# Mutations at the interface of a nanobody and a peptidylprolyl isomerase

A loop phenylalanine, touched by both CDR1 and CDR3 of the starting nanobody, marks the binding site on this peptidylprolyl isomerase from a Pseudobdellovibrionaceae bacterium. All structures and outcomes described here are computed predictions, and none has been tested experimentally.

Target sequence: MNQPFKVFHILVKHEYEAQDVIKKIHEGMSFTQAAIKFSTCSSARDGGALGSYKPGRFVETFDEAVTVMPMDTISPPIRTQFGFHIILKK

Starting nanobody (VHH, 118 residues): QVQLQESGGGLVQAGGSLRLSCAASGSILSSYANGWYRQAPGKEREFVAAIGVDGGTNYADSVKGRFTISRDNAKNTVYLQMNSLKPEDTAVYYCAVMRAPRREAEYWGQGTQVTVSS

Predicted starting complex, target first:
């Protein structure tokens, strides 16, 4: 059985905003600080936390990215009907 | 806190067009998409289309190229333009508000019947 993991995200309106946030995280901003500062999702107040991964919970494109990405990494910008996501898998 | 009111359903011949409207009351947070689902008799409700606060759109494969979702932010209203209708499009169409990035809608309208006759 795969180990359960938790999902976090930062949601922004434009791809260039997602790229800027990724750059700031690579430069040392924590994911939770970036979520609080930049994310337009209500999860921003919880540092982007979405809870434990469960199949079928998320829209397809988000789910596909989560399942293939490595643990403890951030995704490239992922487009959904909501905007652009930066995903963290822990 | 969010109330959704659909209109525009009805009976139409195959090949015809309809435009559905969904007027939303209350606040719509930037993390919410507004969209359309449909349910045919004996089937589970399925995703049709969504539009985000940023205007980005997504469509089910079965309607892509035929249906267009749009939004009038001043009226807090979302539209579904349905062209080239087929009998398979017959369903109750539901307006929905969806929390990113979840698949399941948080709020639903009452639904409007679309019937496409051959």

Numbering runs sequentially along each chain and follows no antibody scheme. The phenylalanine, target F82, meets binder A33, M98 and A100. In CDR3, binder P101 lies against target H9, L50, F58 and F62, while binder R103 runs alongside the target loop from G56 to F58. CDR2 reaches target K13 and Q81. Each mutant is built from and compared with the template, meaning the best design up to that point.

## 1. R102M and E106T

Both mutations fall in CDR3, where binder R102 sits near the like-charged target R57 and binder E106 makes no lasting contact. The mutant's predicted grip on the target neither tightens nor loosens. The new methionine rests against target R57 and F58, but trading charge repulsion for packing brings no evident net gain alongside E106T. Neither mutation is kept.

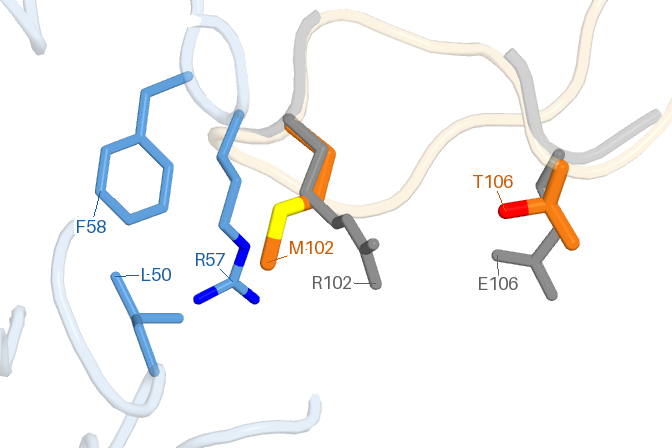
R102M and E106T with target L50, R57 and F58; close-ups show old side chains in gray, new ones in orange and target residues in blue. The close-ups each come from a single predicted structure, whose polar contacts are dashed; only those that persist from model to model count as bonds in the text.

## 2. G56L and P101L

Binder G56 in CDR2 grazes target R79 and Q81. Binder P101 nestles among target H9, L50, F58 and F62 and shares a backbone hydrogen bond with target V59. Predicted affinity after these mutations is reduced. The mutant cannot be placed reliably on the target, and either leucine could be responsible.

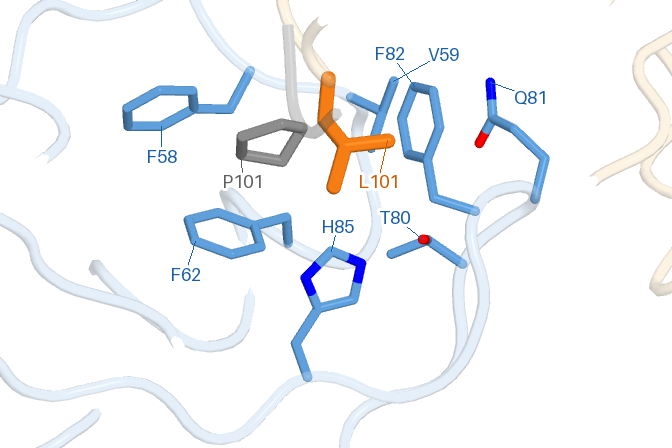
P101L, overlaid on the earlier design's pose, with target F58, V59, F62, T80, Q81, F82 and H85.

## 3. S30M and P101L

Binder S30 in CDR1 has no consistent partner, whereas P101 occupies the target's largely aromatic pocket. Our model estimates that the pair diminishes binding. No dependable binding mode emerges. Suspicion falls on P101L, which is shared with the previous mutant, although neither mutant isolates it.

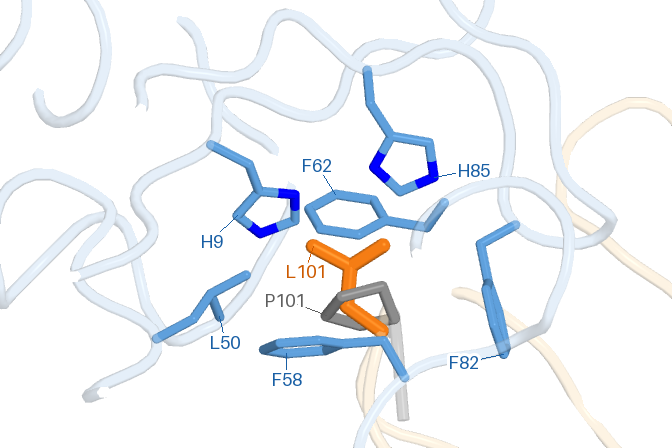
P101L with target H9, L50, F58, F62, F82 and H85.

## 4. S30N and P101D

The noncontacting binder S30 becomes asparagine, and the proline in the pocket becomes aspartate. Versus the template, this mutant is predicted to bind worse. Its position on the target is uncertain. Burying a carboxylate among leucine and phenylalanine side chains would plausibly be costly, but S30N may also contribute.

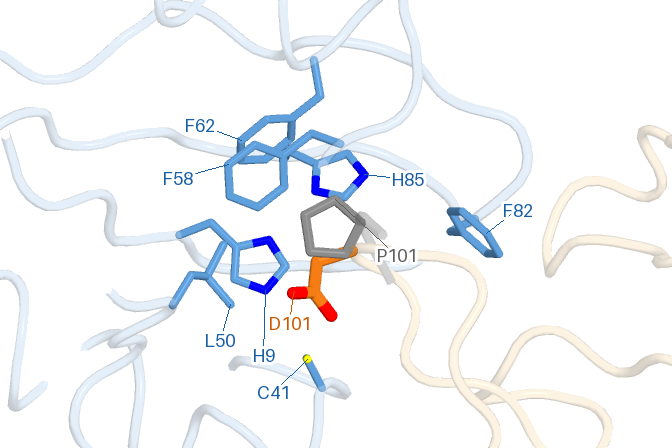
P101D with target H9, C41, L50, F58, F62, F82 and H85.

## 5. Y32M

Binder Y32 in CDR1 makes no sustained contact with the target. The mutant's affinity is estimated to be close to that of the template. The methionine only brushes target F82, probably too lightly to matter, and the mutation is set aside.

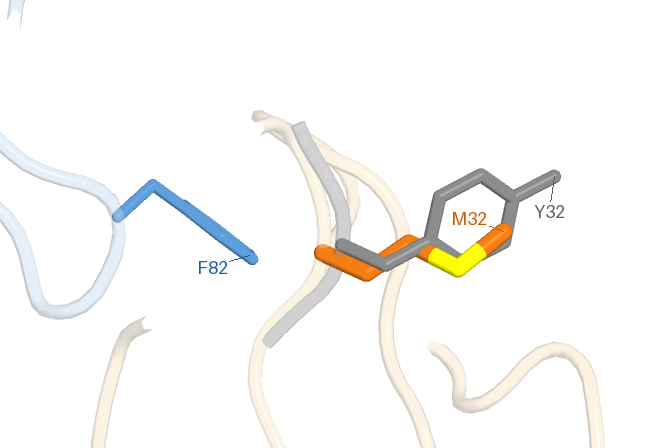
Y32M with target F82.

## 6. R103W

Binder R103 in CDR3 hydrogen-bonds to the backbone of target G56 and F58, pairs its own backbone with that of target R57, and leans on F58. The modelled grip of the R103W mutant loosens. No convincing complex is found. Tryptophan is rigid and has fewer hydrogen-bond donors than arginine, so it probably cannot follow this target loop in the same way.

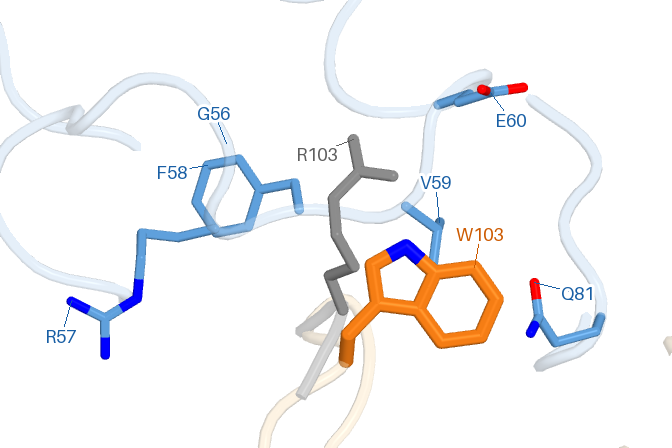
R103W with target G56, R57, F58, V59, E60 and Q81.

## 7. P101L

Here the only change is at binder P101, whose ring meets target H9, L50, F58 and F62. Computed affinity after P101L is reduced. The binder has no well-defined placement, so this mutation alone suffices to unsettle the model. Because leucine is also hydrophobic, the likely loss is proline's compact shape or its restraint on the CDR3 backbone.

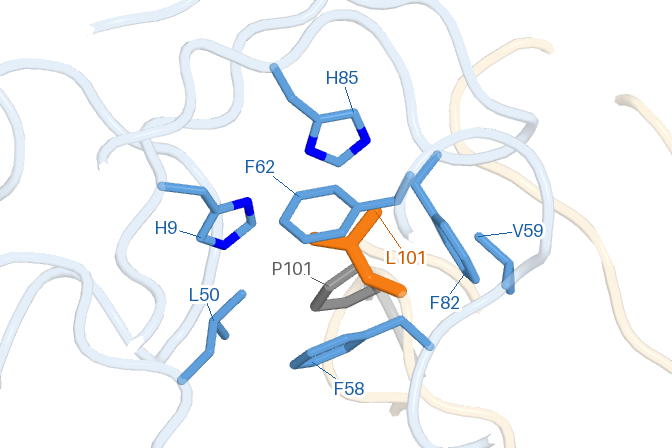
P101L with target H9, L50, F58, V59, F62, F82 and H85.

## 8. A100T

Binder A100 directly precedes the proline in CDR3 and sits against target F82. Our model estimates that A100T diminishes binding. The new contacts cannot be assigned with confidence. Threonine adds a branch and a hydroxyl, either of which may be unwelcome beside the aromatic ring.

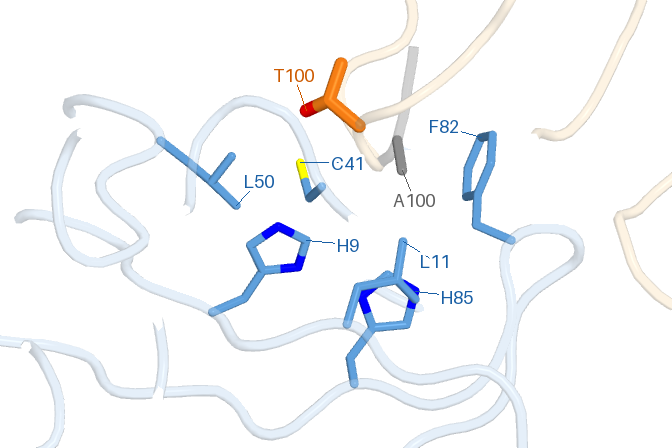
A100T with target H9, L11, C41, L50, F82 and H85.

## 9. N58S and A100Y

Binder N58 in CDR2 skims target Q81, and binder A100 contacts target F82. Versus the template, the double mutant is expected to bind worse. It settles into no clear orientation. Crowding by tyrosine would be consistent with the A100T result, although the effect of N58S cannot be separated.

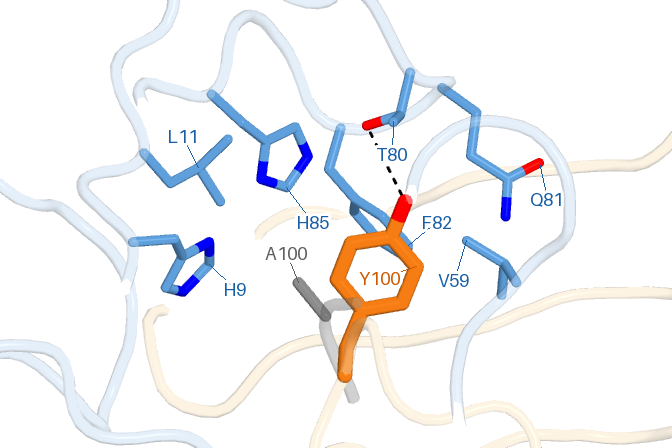
A100Y with target H9, L11, V59, T80, Q81, F82 and H85.

## 10. Y32M and D54N

Binder Y32 lacks a stable contact, while D54 in CDR2 lies against target K13. The mutant's affinity is estimated to be higher than that of the template, and both mutations are carried forward.

Binder M32 brushes target F82, and binder N54 stays against target K13. Since Y32M alone makes little difference, the gain points to D54N, by itself or together with the methionine. The contacts do not explain it, as removing a negative charge beside a lysine is not an obvious advantage.

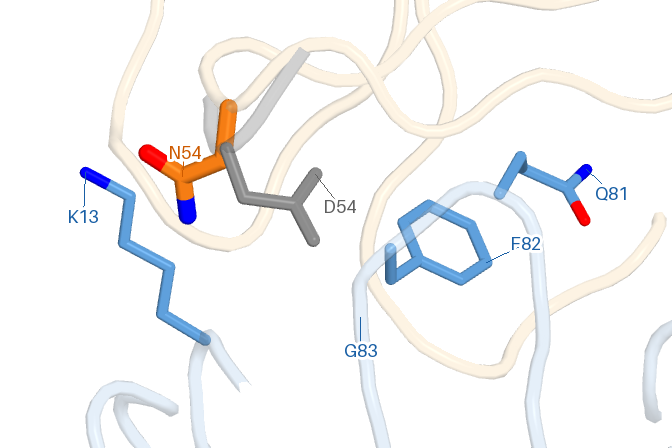
D54N with target K13, Q81, F82 and G83.

## 11. A33S and E104D

Binder A33 in CDR1 rests on target F82, and binder E104 in CDR3 just reaches target R57. The predicted grip of this mutant tightens, and it becomes the template.

Binder S33 keeps the F82 contact and adds a hydrogen bond to target Q81. Binder D104 remains marginal, but its neighbour R103 gains packing against target V59. The added hydroxyl plausibly helps by engaging a polar partner with little extra bulk, though the shorter acid may also let CDR3 settle closer.

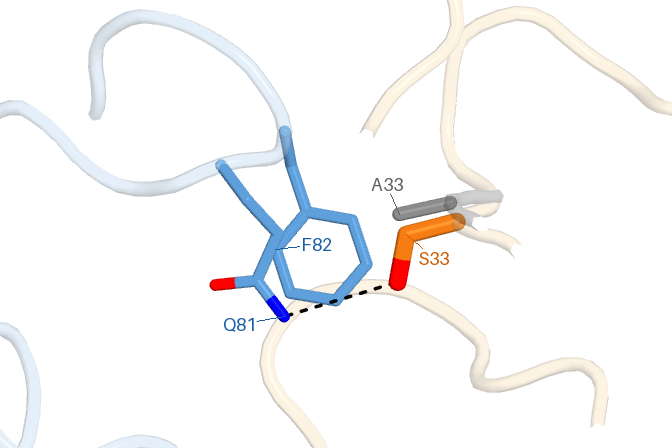
A33S with target Q81 and F82.

## 12. P101L

In the updated template, binder P101 still fills the pocket and holds its backbone hydrogen bond to target V59. Predicted affinity after P101L is sharply reduced. No trustworthy pose remains, which suggests that the gains made elsewhere cannot substitute for the fit of the proline ring.

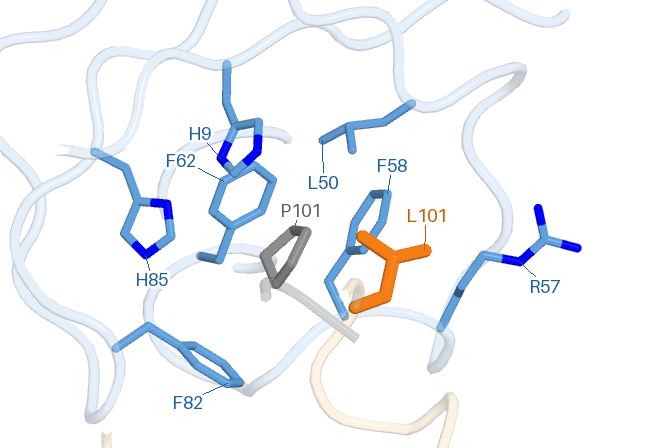
P101L, overlaid on the earlier design's pose, with target H9, L50, R57, F58, F62, F82 and H85.

## 13. S30T and M32V

In CDR1, binder S30 now grazes target T40 and F82, and binder M32 lightly touches F82. Our model estimates that the pair greatly diminishes binding. The complex becomes poorly defined, which such faint contacts do not explain. Both new residues branch at the β-carbon and might distort CDR1, but neither is tested alone.

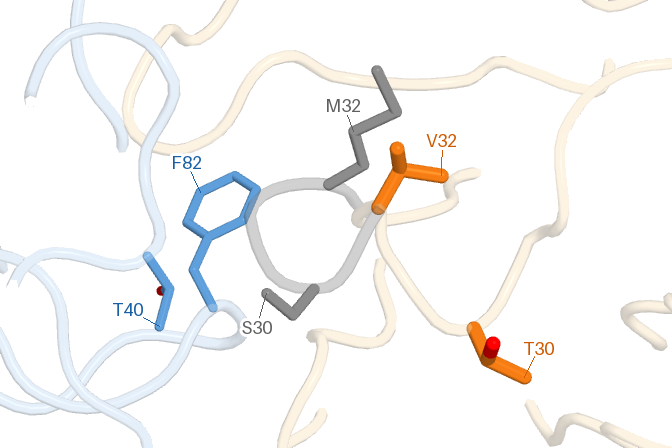
S30T and M32V, overlaid on the earlier design's pose, with target T40 and F82.

## 14. S33H and A100L

Binder S33 and A100 both contact target F82, and the serine also hydrogen-bonds to target Q81. Versus the template, this mutant is predicted to bind far worse. It cannot be positioned with any certainty. The larger side chains probably crowd the phenylalanine, although their individual shares are unknown.

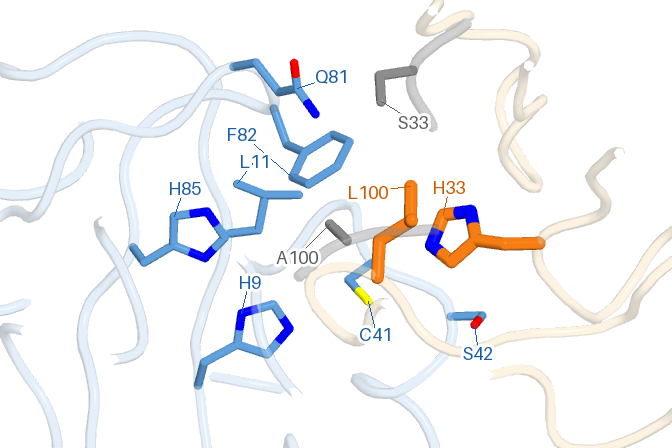
A100L and S33H with target H9, L11, C41, S42, Q81, F82 and H85.

## 15. A100S

This mutation adds a hydroxyl to binder A100, which lies against target F82. The mutant's affinity is estimated to be far lower than that of the template. Binder S100 still meets F82, but the hydrogen bond between binder S33 and target Q81 disappears. Serine is scarcely larger than alanine, so the position appears sensitive to polarity, perhaps because a poorly satisfied hydroxyl shifts the neighbouring contacts.

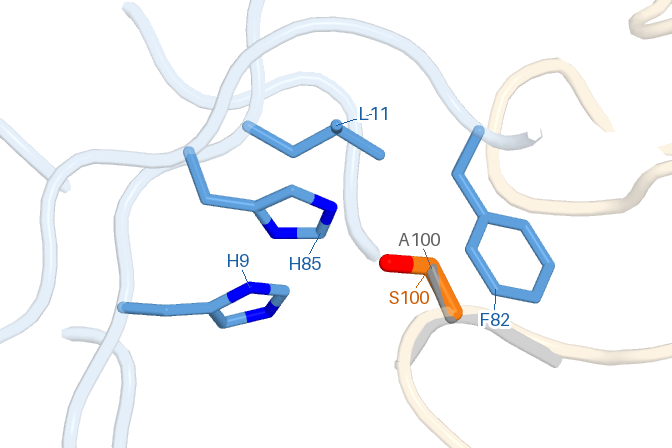
A100S with target H9, L11, F82 and H85.

## 16. N54E and P101V

Binder N54 contacts target K13, and binder P101 sits among target H9, L50, F58 and F62. The computed grip of the double mutant loosens markedly. Without a reliable structure, any salt bridge between the glutamate and K13 is conjecture. Loss of the proline ring is the likelier cause, given P101L, but N54E also restores the charge that D54N removes.

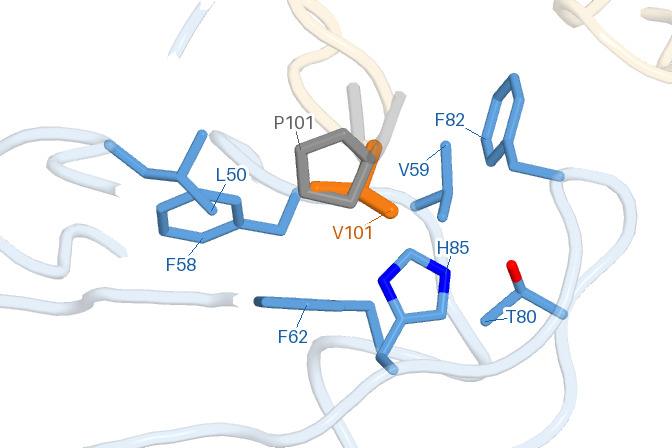
P101V with target L50, F58, V59, F62, T80, F82 and H85.

## 17. R99Q and A100F

In CDR3, binder R99 makes glancing contact with target S42 and F82, while binder A100 presses on F82. Expected affinity after these mutations is greatly reduced. The model finds no settled arrangement. A phenylalanine probably exceeds the space available to alanine, though R99Q may add to the loss.

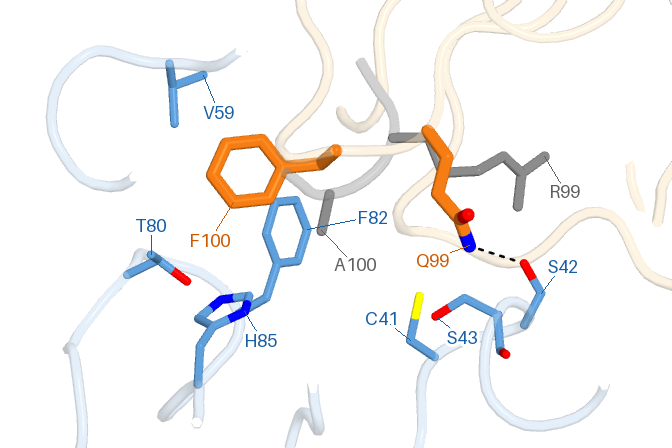
A100F and R99Q with target C41, S42, S43, V59, T80, F82 and H85.

## 18. S31Y

In the template, binder S31 in CDR1 lies against target C41. Our model estimates that S31Y boosts binding, and the mutation joins the template. The tyrosine retains that contact and extends to target S42 in the adjoining helix. This part of the site appears to have room for a large ring, which probably helps by covering more surface.

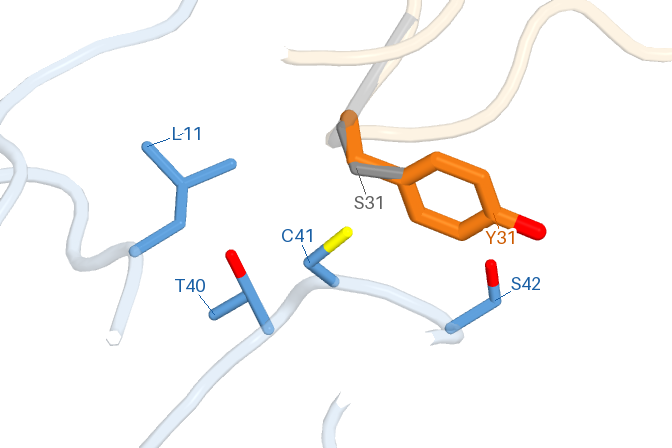
S31Y with target L11, T40, C41 and S42.

## 19. Y31F and D104S

Binder Y31 covers target C41 and S42, and binder D104 only skims target R57. Versus the template, the mutant is predicted to bind worse, and it is not kept. Binder F31 and S104 make the same contacts as their predecessors, leaving the decline unexplained. The missing tyrosine hydroxyl or the lost negative charge near R57 could each matter.

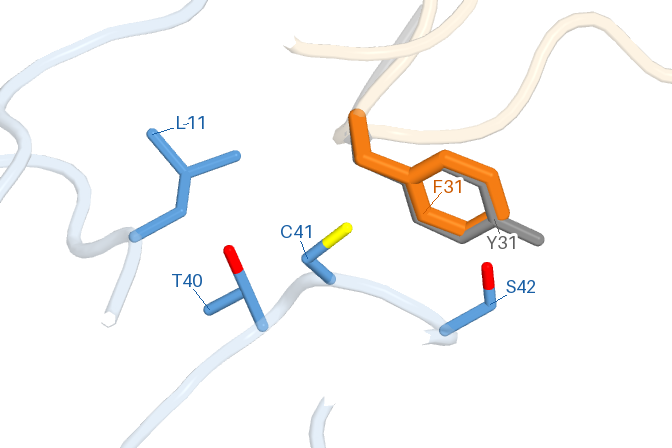
Y31F with target L11, T40, C41 and S42.

## The final design and the preferences of the site

The best design overall is mutant 18, which carries S31Y, Y32M, A33S, D54N and E104D. It is predicted to bind far better than the starting nanobody, although confidence in its modelled interface is only moderate.

Final sequence: QVQLQESGGGLVQAGGSLRLSCAASGSILSYMSNGWYRQAPGKEREFVAAIGVNGGTNYADSVKGRFTISRDNAKNTVYLQMNSLKPEDTAVYYCAVMRAPRRDAEYWGQGTQVTVSS

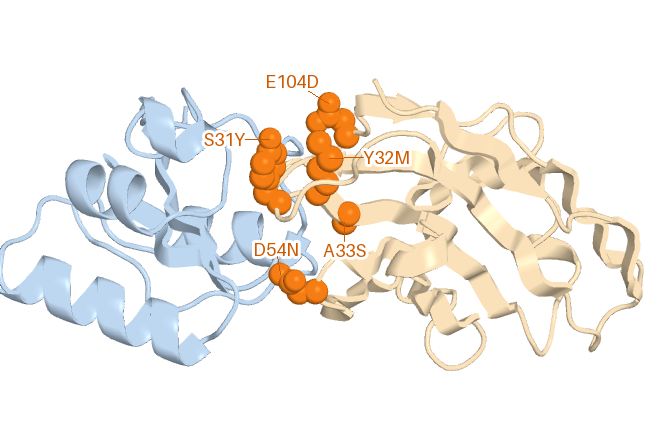
The final complex, with the target in pale blue, the binder in pale orange and side chains that differ from the start as orange spheres.

The predictions favor an interface centred on binder A100, P101 and R103. Position 101 calls for proline, which fits among target H9, L50, F58 and F62 and makes a backbone hydrogen bond to target V59. Position 100 calls for a small, nonpolar side chain against target F82, where even serine is costly. At position 103, arginine is preferred to tryptophan for following target R57, F58 and V59.

Around this core, the predictions favor a tyrosine at binder position 31 to cover target C41 and S42, and a neutral asparagine at binder position 54 beside target K13. A small hydrogen-bonding serine at binder position 33 suits target Q81 and F82, although its benefit is seen only together with E104D.

The changes to avoid are replacing binder P101, adding bulk or polarity at A100, and exchanging R103 for tryptophan. On the weaker evidence of paired mutations, the predictions also disfavor β-branched residues at binder positions 30 and 32 together, and the joint loss of the Y31 hydroxyl and the D104 charge.